A binder for this site on the YxeA family protein of Lactobacillaceae has to satisfy two kinds of chemistry at once. The strands present aromatic and aliphatic side chains, while a neighboring loop is crowded with charges of both signs.

Target sequence: MRKWIYALVALIVVGLGFGWYQYEYGGQSYYTKITTKGERQVRTADNGDKYIDYQYKLPAYNKAGDKRTVDFNGNKERPLKRNAYLQLKVSRQKGVISWQAVTKGDVPAKATAKLDE

Starting nanobody (VHH): EVQLVESGGGVVQPGGSLRLSCAASGFTFSTSHMYWYRQAAGIERELIASIYWDGDTKYVDSVKGRFTISRDNSENTMYLQMNSLRAEDTGLYYCARGRNGVGSSPPGSASNIDYWGQGTLVTVSS

Structure prediction before any mutation:
């Protein structure tokens, strides 16, 4: 009887832990607009070679209009195209996981309203 | 399903030209970074040219001035125009799609590639 109670409690704890992990580390969609040229950086690859990238710190908004400052690399040796819209996957614990360009029409209306003024 | 299909490879004499095509489907081509890689026998794949979604391009030094990467978003196709071909350009040429925003890897490195084509063979032989 007691070992079944302990087993149930363990399953609940594991389930709550997994749910919390997914919430903290799972990506959520945010949208930003490239309003700056970014900060040019010289970076070092794992093999020791140097390369150029650009760092961006910009406001981003989810589909509900909630604001978050995002920090991400342009992954390009020159600045990203000014006024481009990006969709980012953002984890609460890891920050920006990935991003890609999107058209303005792909951006949720509440996010567009914030990004365009 | 993402598909990248290369074509246009063949046998050509030194100094000759070839134009490779990469037909893309299963994703939004116009918003993707795209790359050409090549692989000579016994060597790891090497990045040779990049074209970003906004049209910017980059080349490795060994192909600068000889190769031109381009894209046609209305046809979902990337191209590689190869001029002044040399024996050392012989190899399999791969089309690749990149992802962004993660890691400290250089742009277009293999760790930033999420899809590869099957390759088209280019042979430069006299």

Every structure and every verdict on binding here comes from a prediction rather than a measurement. Residues are numbered sequentially along each chain, not by an antibody scheme. Each mutant is built on and compared with the baseline, the best design so far.

Problem: What does S105G, in the binder's CDR3, do to the starting design?

Solution: It is predicted to improve binding, and the mutant becomes the baseline. Serine and glycine both only graze target Y51, but binder N100 gains a hydrogen bond to target N75. Glycine's flexibility may let the loop settle more comfortably.

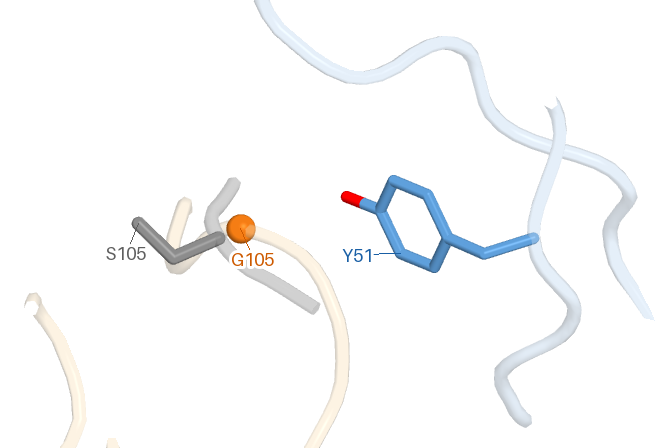
S105G beside target Y51, with the old side chain in gray, the new in orange and target residues in blue. Each close-up shows one of several predicted models, with close polar atoms joined by dashes; some don't hold up in repeat predictions, and the text doesn't count them.

Problem: How does D56G in CDR2 fare?

Solution: It underperforms in silico and is dropped. The aspartate lies against target K76 and R78, forming salt bridges with both, whereas glycine hardly reaches R78. Binder T57 also loses its backbone hydrogen bond to R78. This basic patch appears to favor an acidic partner.

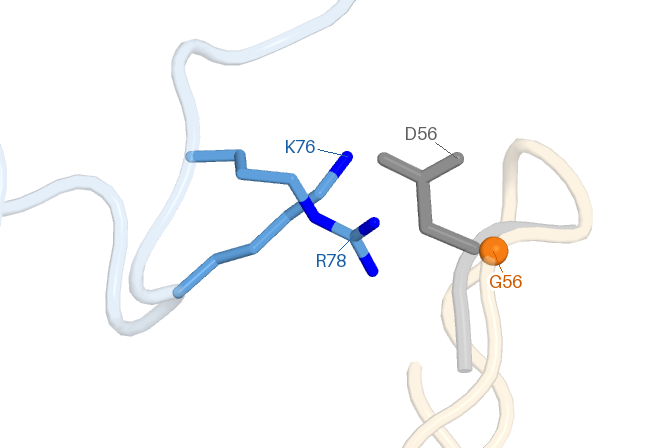
D56G with target K76 and R78.

Problem: What follows from exchanging aromatics in CDR2 with W53Y?

Solution: The mutation is predicted to be harmless but no help, so the baseline stands. Tyrosine keeps tryptophan's contacts with target W99 and A101 but loses L80. Hydrogen bonds elsewhere are both made and broken, and the changes may cancel.

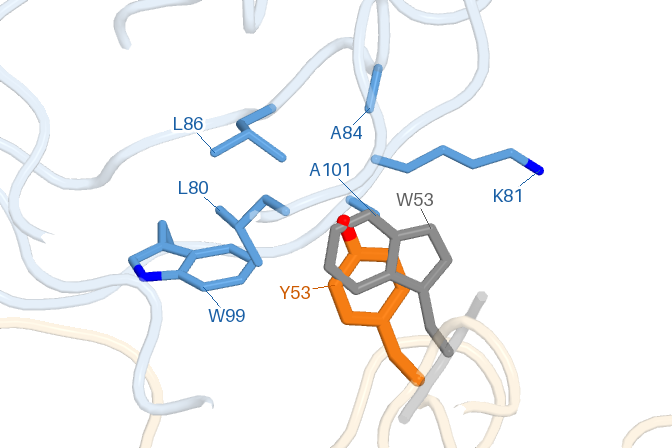
W53Y among target L80, A84, W99 and A101.

Problem: What is the effect of R99Y in CDR3?

Solution: It is predicted to boost binding and joins the baseline. Arginine merely brushes target N75, while tyrosine rests against target S98. The flat ring probably offers that strand a better packing surface.

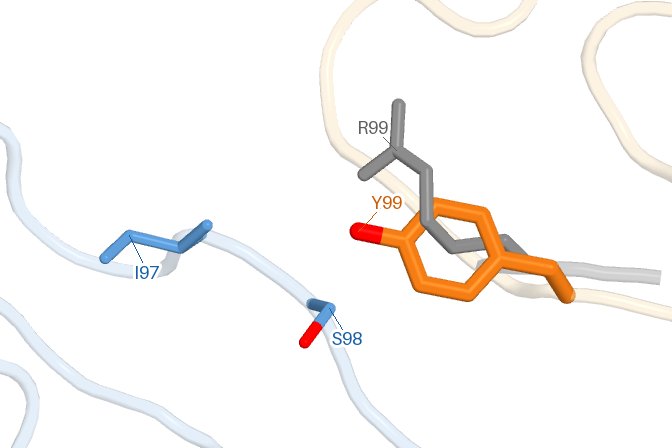
R99Y with target I97 and S98.

Problem: How does G103Y in CDR3 compare with the baseline?

Solution: This mutant is predicted to bind far more weakly and is discarded. The glycine has no lasting target contact in the baseline, and tyrosine only skims target N75. Meanwhile, binder Y99 leaves target S98, and binder N100 loses its hydrogen bond to N75. The loop's shape may require a small or flexible residue here.

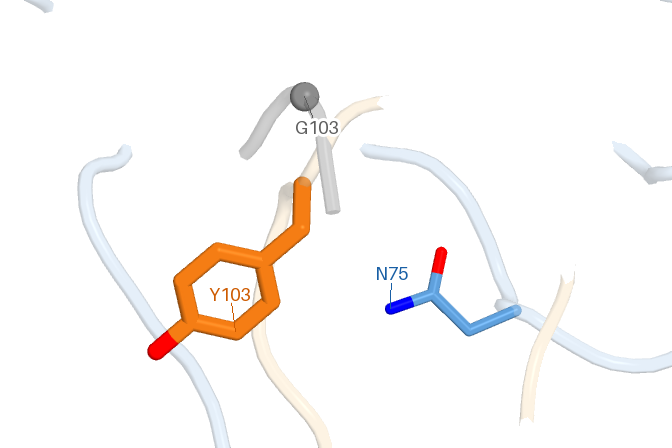
G103Y near target N75.

Problem: What happens when Y52E and T57K are made together in CDR2?

Solution: The pair is predicted to impair binding severely, and neither is kept. Glutamate still lies against target K76 and adds a salt bridge to it, but tyrosine's hydrogen bond to target E77 disappears, as does binder K58's packing there. Binder position 57 loses its backbone hydrogen bond to target R78. This mutant alone cannot apportion the blame.

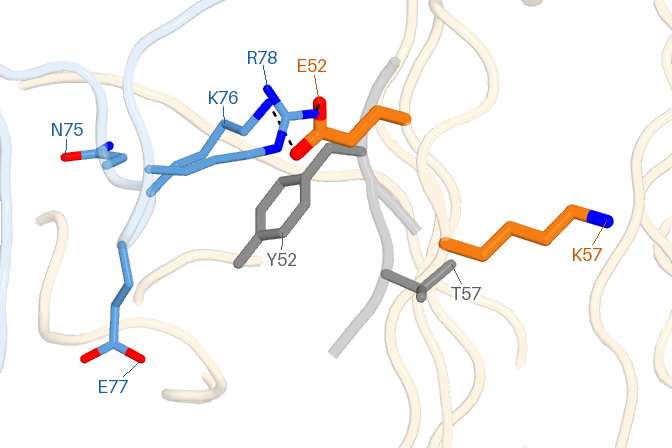
Y52E and T57K with target N75, K76, E77 and R78.

Problem: What does adding a methyl group through G98A in CDR3 do?

Solution: It is predicted to be very harmful, so glycine stays. Neither residue holds a contact with the target, and binder N100 simply stops packing against target N75. The contacts do not explain so large an effect, though the methyl might strain the loop.

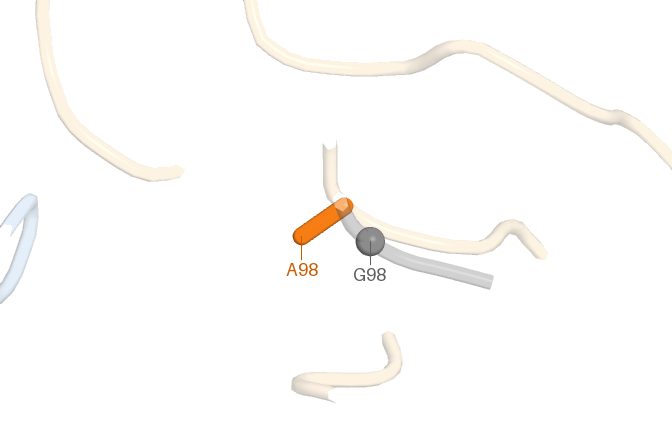
G98A, with no target residue close enough to be drawn.

Problem: How does the binder respond to Y52H in CDR2?

Solution: The mutant greatly underperforms in silico and is set aside. Histidine preserves the packing against target K76 but not the hydrogen bond to E77, and binder K58 and N100 stop packing against target E77 and N75, respectively. A ring alone seems insufficient.

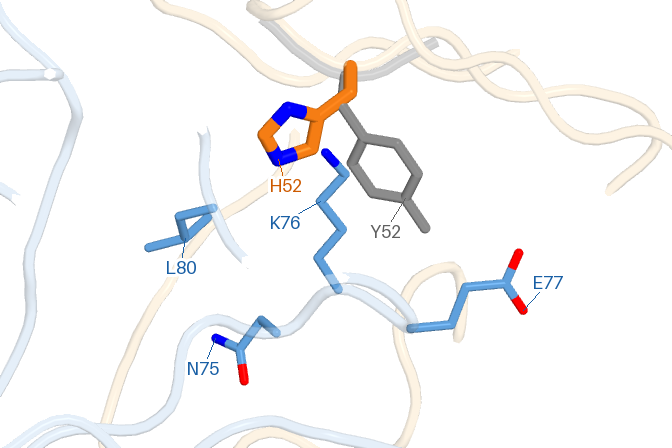
Y52H with target N75, K76, E77 and L80.

Problem: And what of Y52D at the same position?

Solution: It is predicted to diminish binding sharply, and tyrosine remains. Aspartate forms a salt bridge with target K76 but gives up the packing there and the hydrogen bond to target E77. Glutamate, histidine and aspartate all lose that bond, suggesting that tyrosine's reach and hydroxyl matter more than an added charge pair.

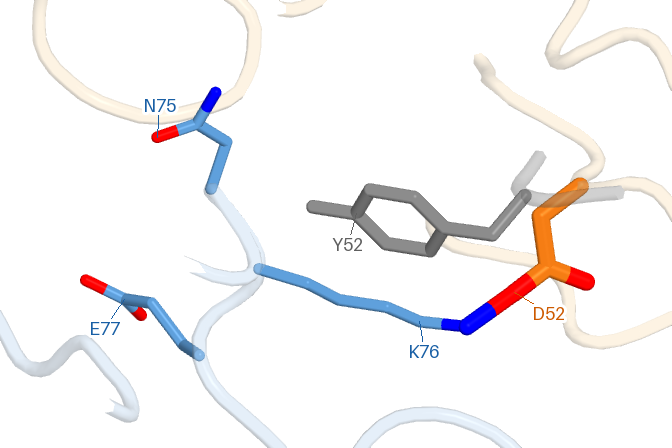
Y52D with target N75, K76 and E77.

Problem: What comes of turning an acid into an amide with D54N in CDR2?

Solution: Much weaker binding is predicted, and the baseline is unchanged. The aspartate forms a salt bridge with target K76 and sits against K81. The mutant cannot be placed reliably on the target, so its contacts are unknown. Since asparagine is similar in size, the missing charge is the likely cause.

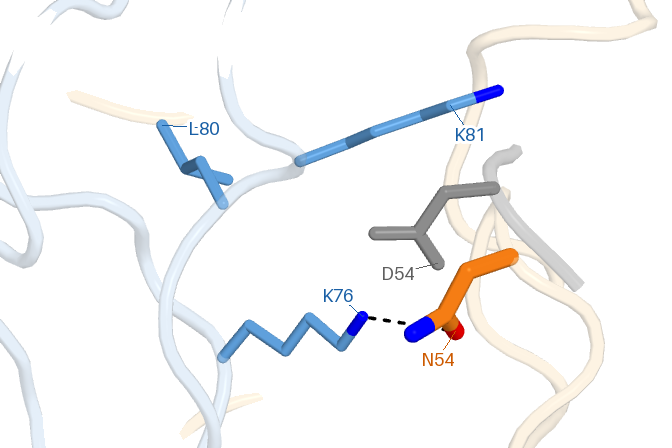
D54N with target K76, L80 and K81.

Problem: How does P107L in CDR3 turn out?

Solution: It is predicted to impair binding greatly and is rejected. Proline nestles against target Y51, N75 and K76, of which leucine retains only N75. The binder shifts, making some new contacts but breaking the hydrogen bonds from its Y52 and T57 to target E77 and R78. Proline's compact, rigid ring may help set the binding orientation.

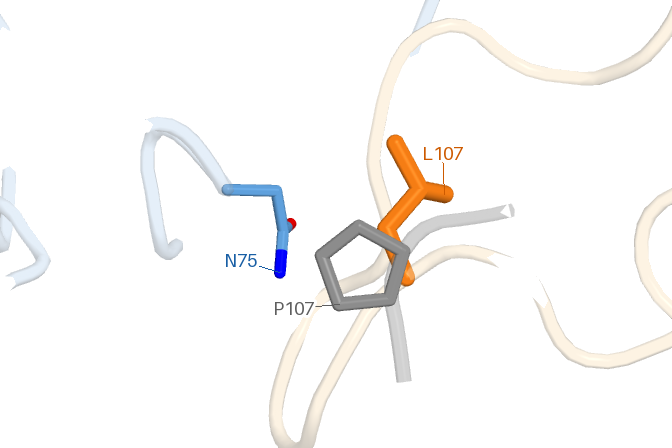
P107L near target N75, with the old binder laid onto the new pose.

Problem: What results from combining F29I in CDR1 with W53Y in CDR2?

Solution: This mutant outperforms the baseline in silico, and both mutations are carried forward. Binder position 29 has no persistent target contact before or after. Tryptophan in this baseline touches target A84 and A101, and tyrosine adds L80 and W99. Binder H33 gains contacts with target G74 and N75, and binder T31 now bonds to target A101 backbone to backbone.

W53Y alone is neutral on an earlier baseline, and F29I is untested alone, so neither can take the credit. Together they may reseat CDR1 and CDR2.

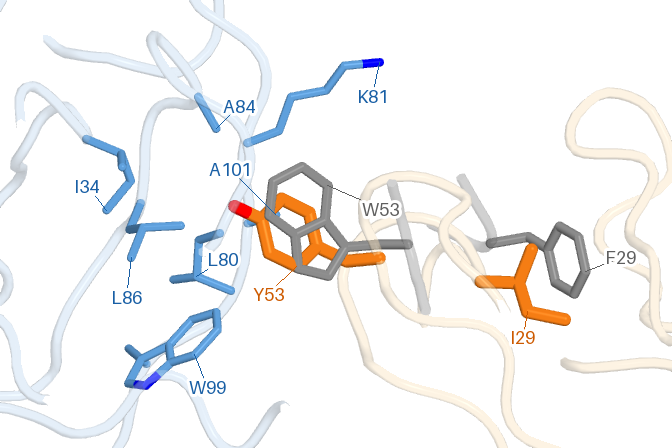
W53Y and F29I with target I34, L80, A84, W99 and A101.

Problem: What does introducing a charge with N100D in CDR3 do?

Solution: The mutation is predicted to be highly harmful and is not kept. Aspartate retains asparagine's packing and backbone pairing with target W99 and adds contacts with target N73, N75 and S98. However, binder G101 and G103 lose their backbone hydrogen bonds to N75 and N73. Those losses, or the cost of burying a charge, may outweigh the new contacts.

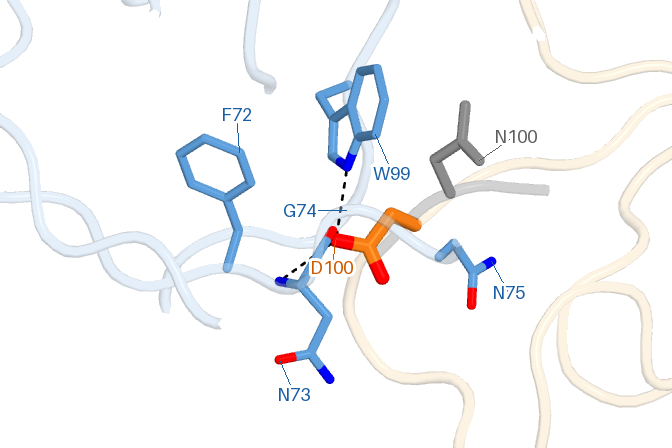
N100D with target F72, N73, G74, N75 and W99.

Problem: How does D54Y in CDR2 affect the design?

Solution: It underperforms in silico by a wide margin, so aspartate stays. In the baseline, the acid pairs with target K76 and hydrogen-bonds to the backbone of K81. No trustworthy arrangement of the mutant complex emerges. As with D54N, removal of the carboxylate is a plausible reason.

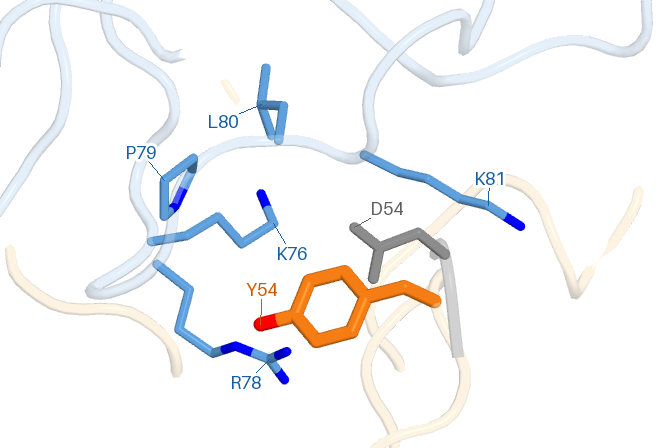
D54Y with target K76, R78, P79, L80 and K81.

Problem: What happens with P107Y in CDR3?

Solution: The mutant is predicted to bind more weakly and is dropped. Proline here touches target Y51, N75, K76 and E77, while tyrosine keeps only Y51. Binder D54 also loses its hydrogen bond to the backbone of target K81. Like leucine, tyrosine seems unable to bridge the target's strand and loop.

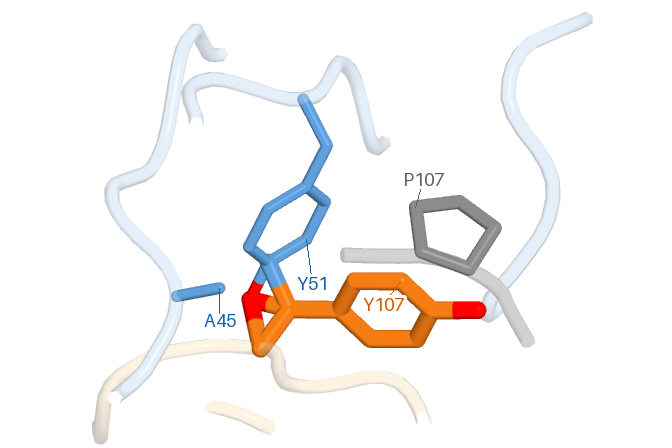
P107Y with target A45 and Y51, the old binder laid onto the new pose.

The best design overall carries F29I, W53Y, R99Y and S105G. It is predicted to bind far more tightly than the starting nanobody, and its interface is modelled with confidence.

Final sequence: EVQLVESGGGVVQPGGSLRLSCAASGFTISTSHMYWYRQAAGIERELIASIYYDGDTKYVDSVKGRFTISRDNSENTMYLQMNSLRAEDTGLYYCARGYNGVGSGPPGSASNIDYWGQGTLVTVSS

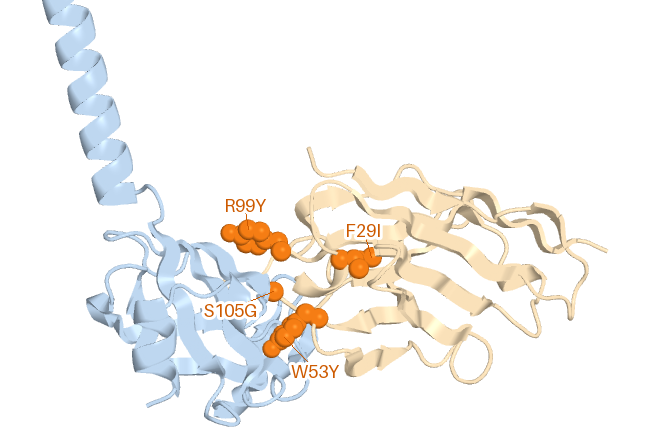
The final complex, with the target in pale blue, the binder in pale orange and side chains that differ from the start as orange spheres.

Against the target's charged loop, the predictions favor a complementary CDR2: aspartates at 54 and 56 for target K76 and R78, and tyrosine at 52 to lie along K76 and hydrogen-bond to E77. Binder K58 also pairs with E77, though no mutant tests it. Against the strands, they favor aromatic packing, with tyrosine at 99 on target S98 and tyrosine at 53, accompanied by I29, on the patch around target W99 and A101.

Elsewhere in CDR3, the predictions favor neutral asparagine at 100, glycines at 98, 103 and 105, and proline at 107 between target Y51 and the charged loop. They argue against removing the CDR2 acids, adding acids at 52 or 100, enlarging those glycines or replacing that proline, even where the mutation offers a new contact.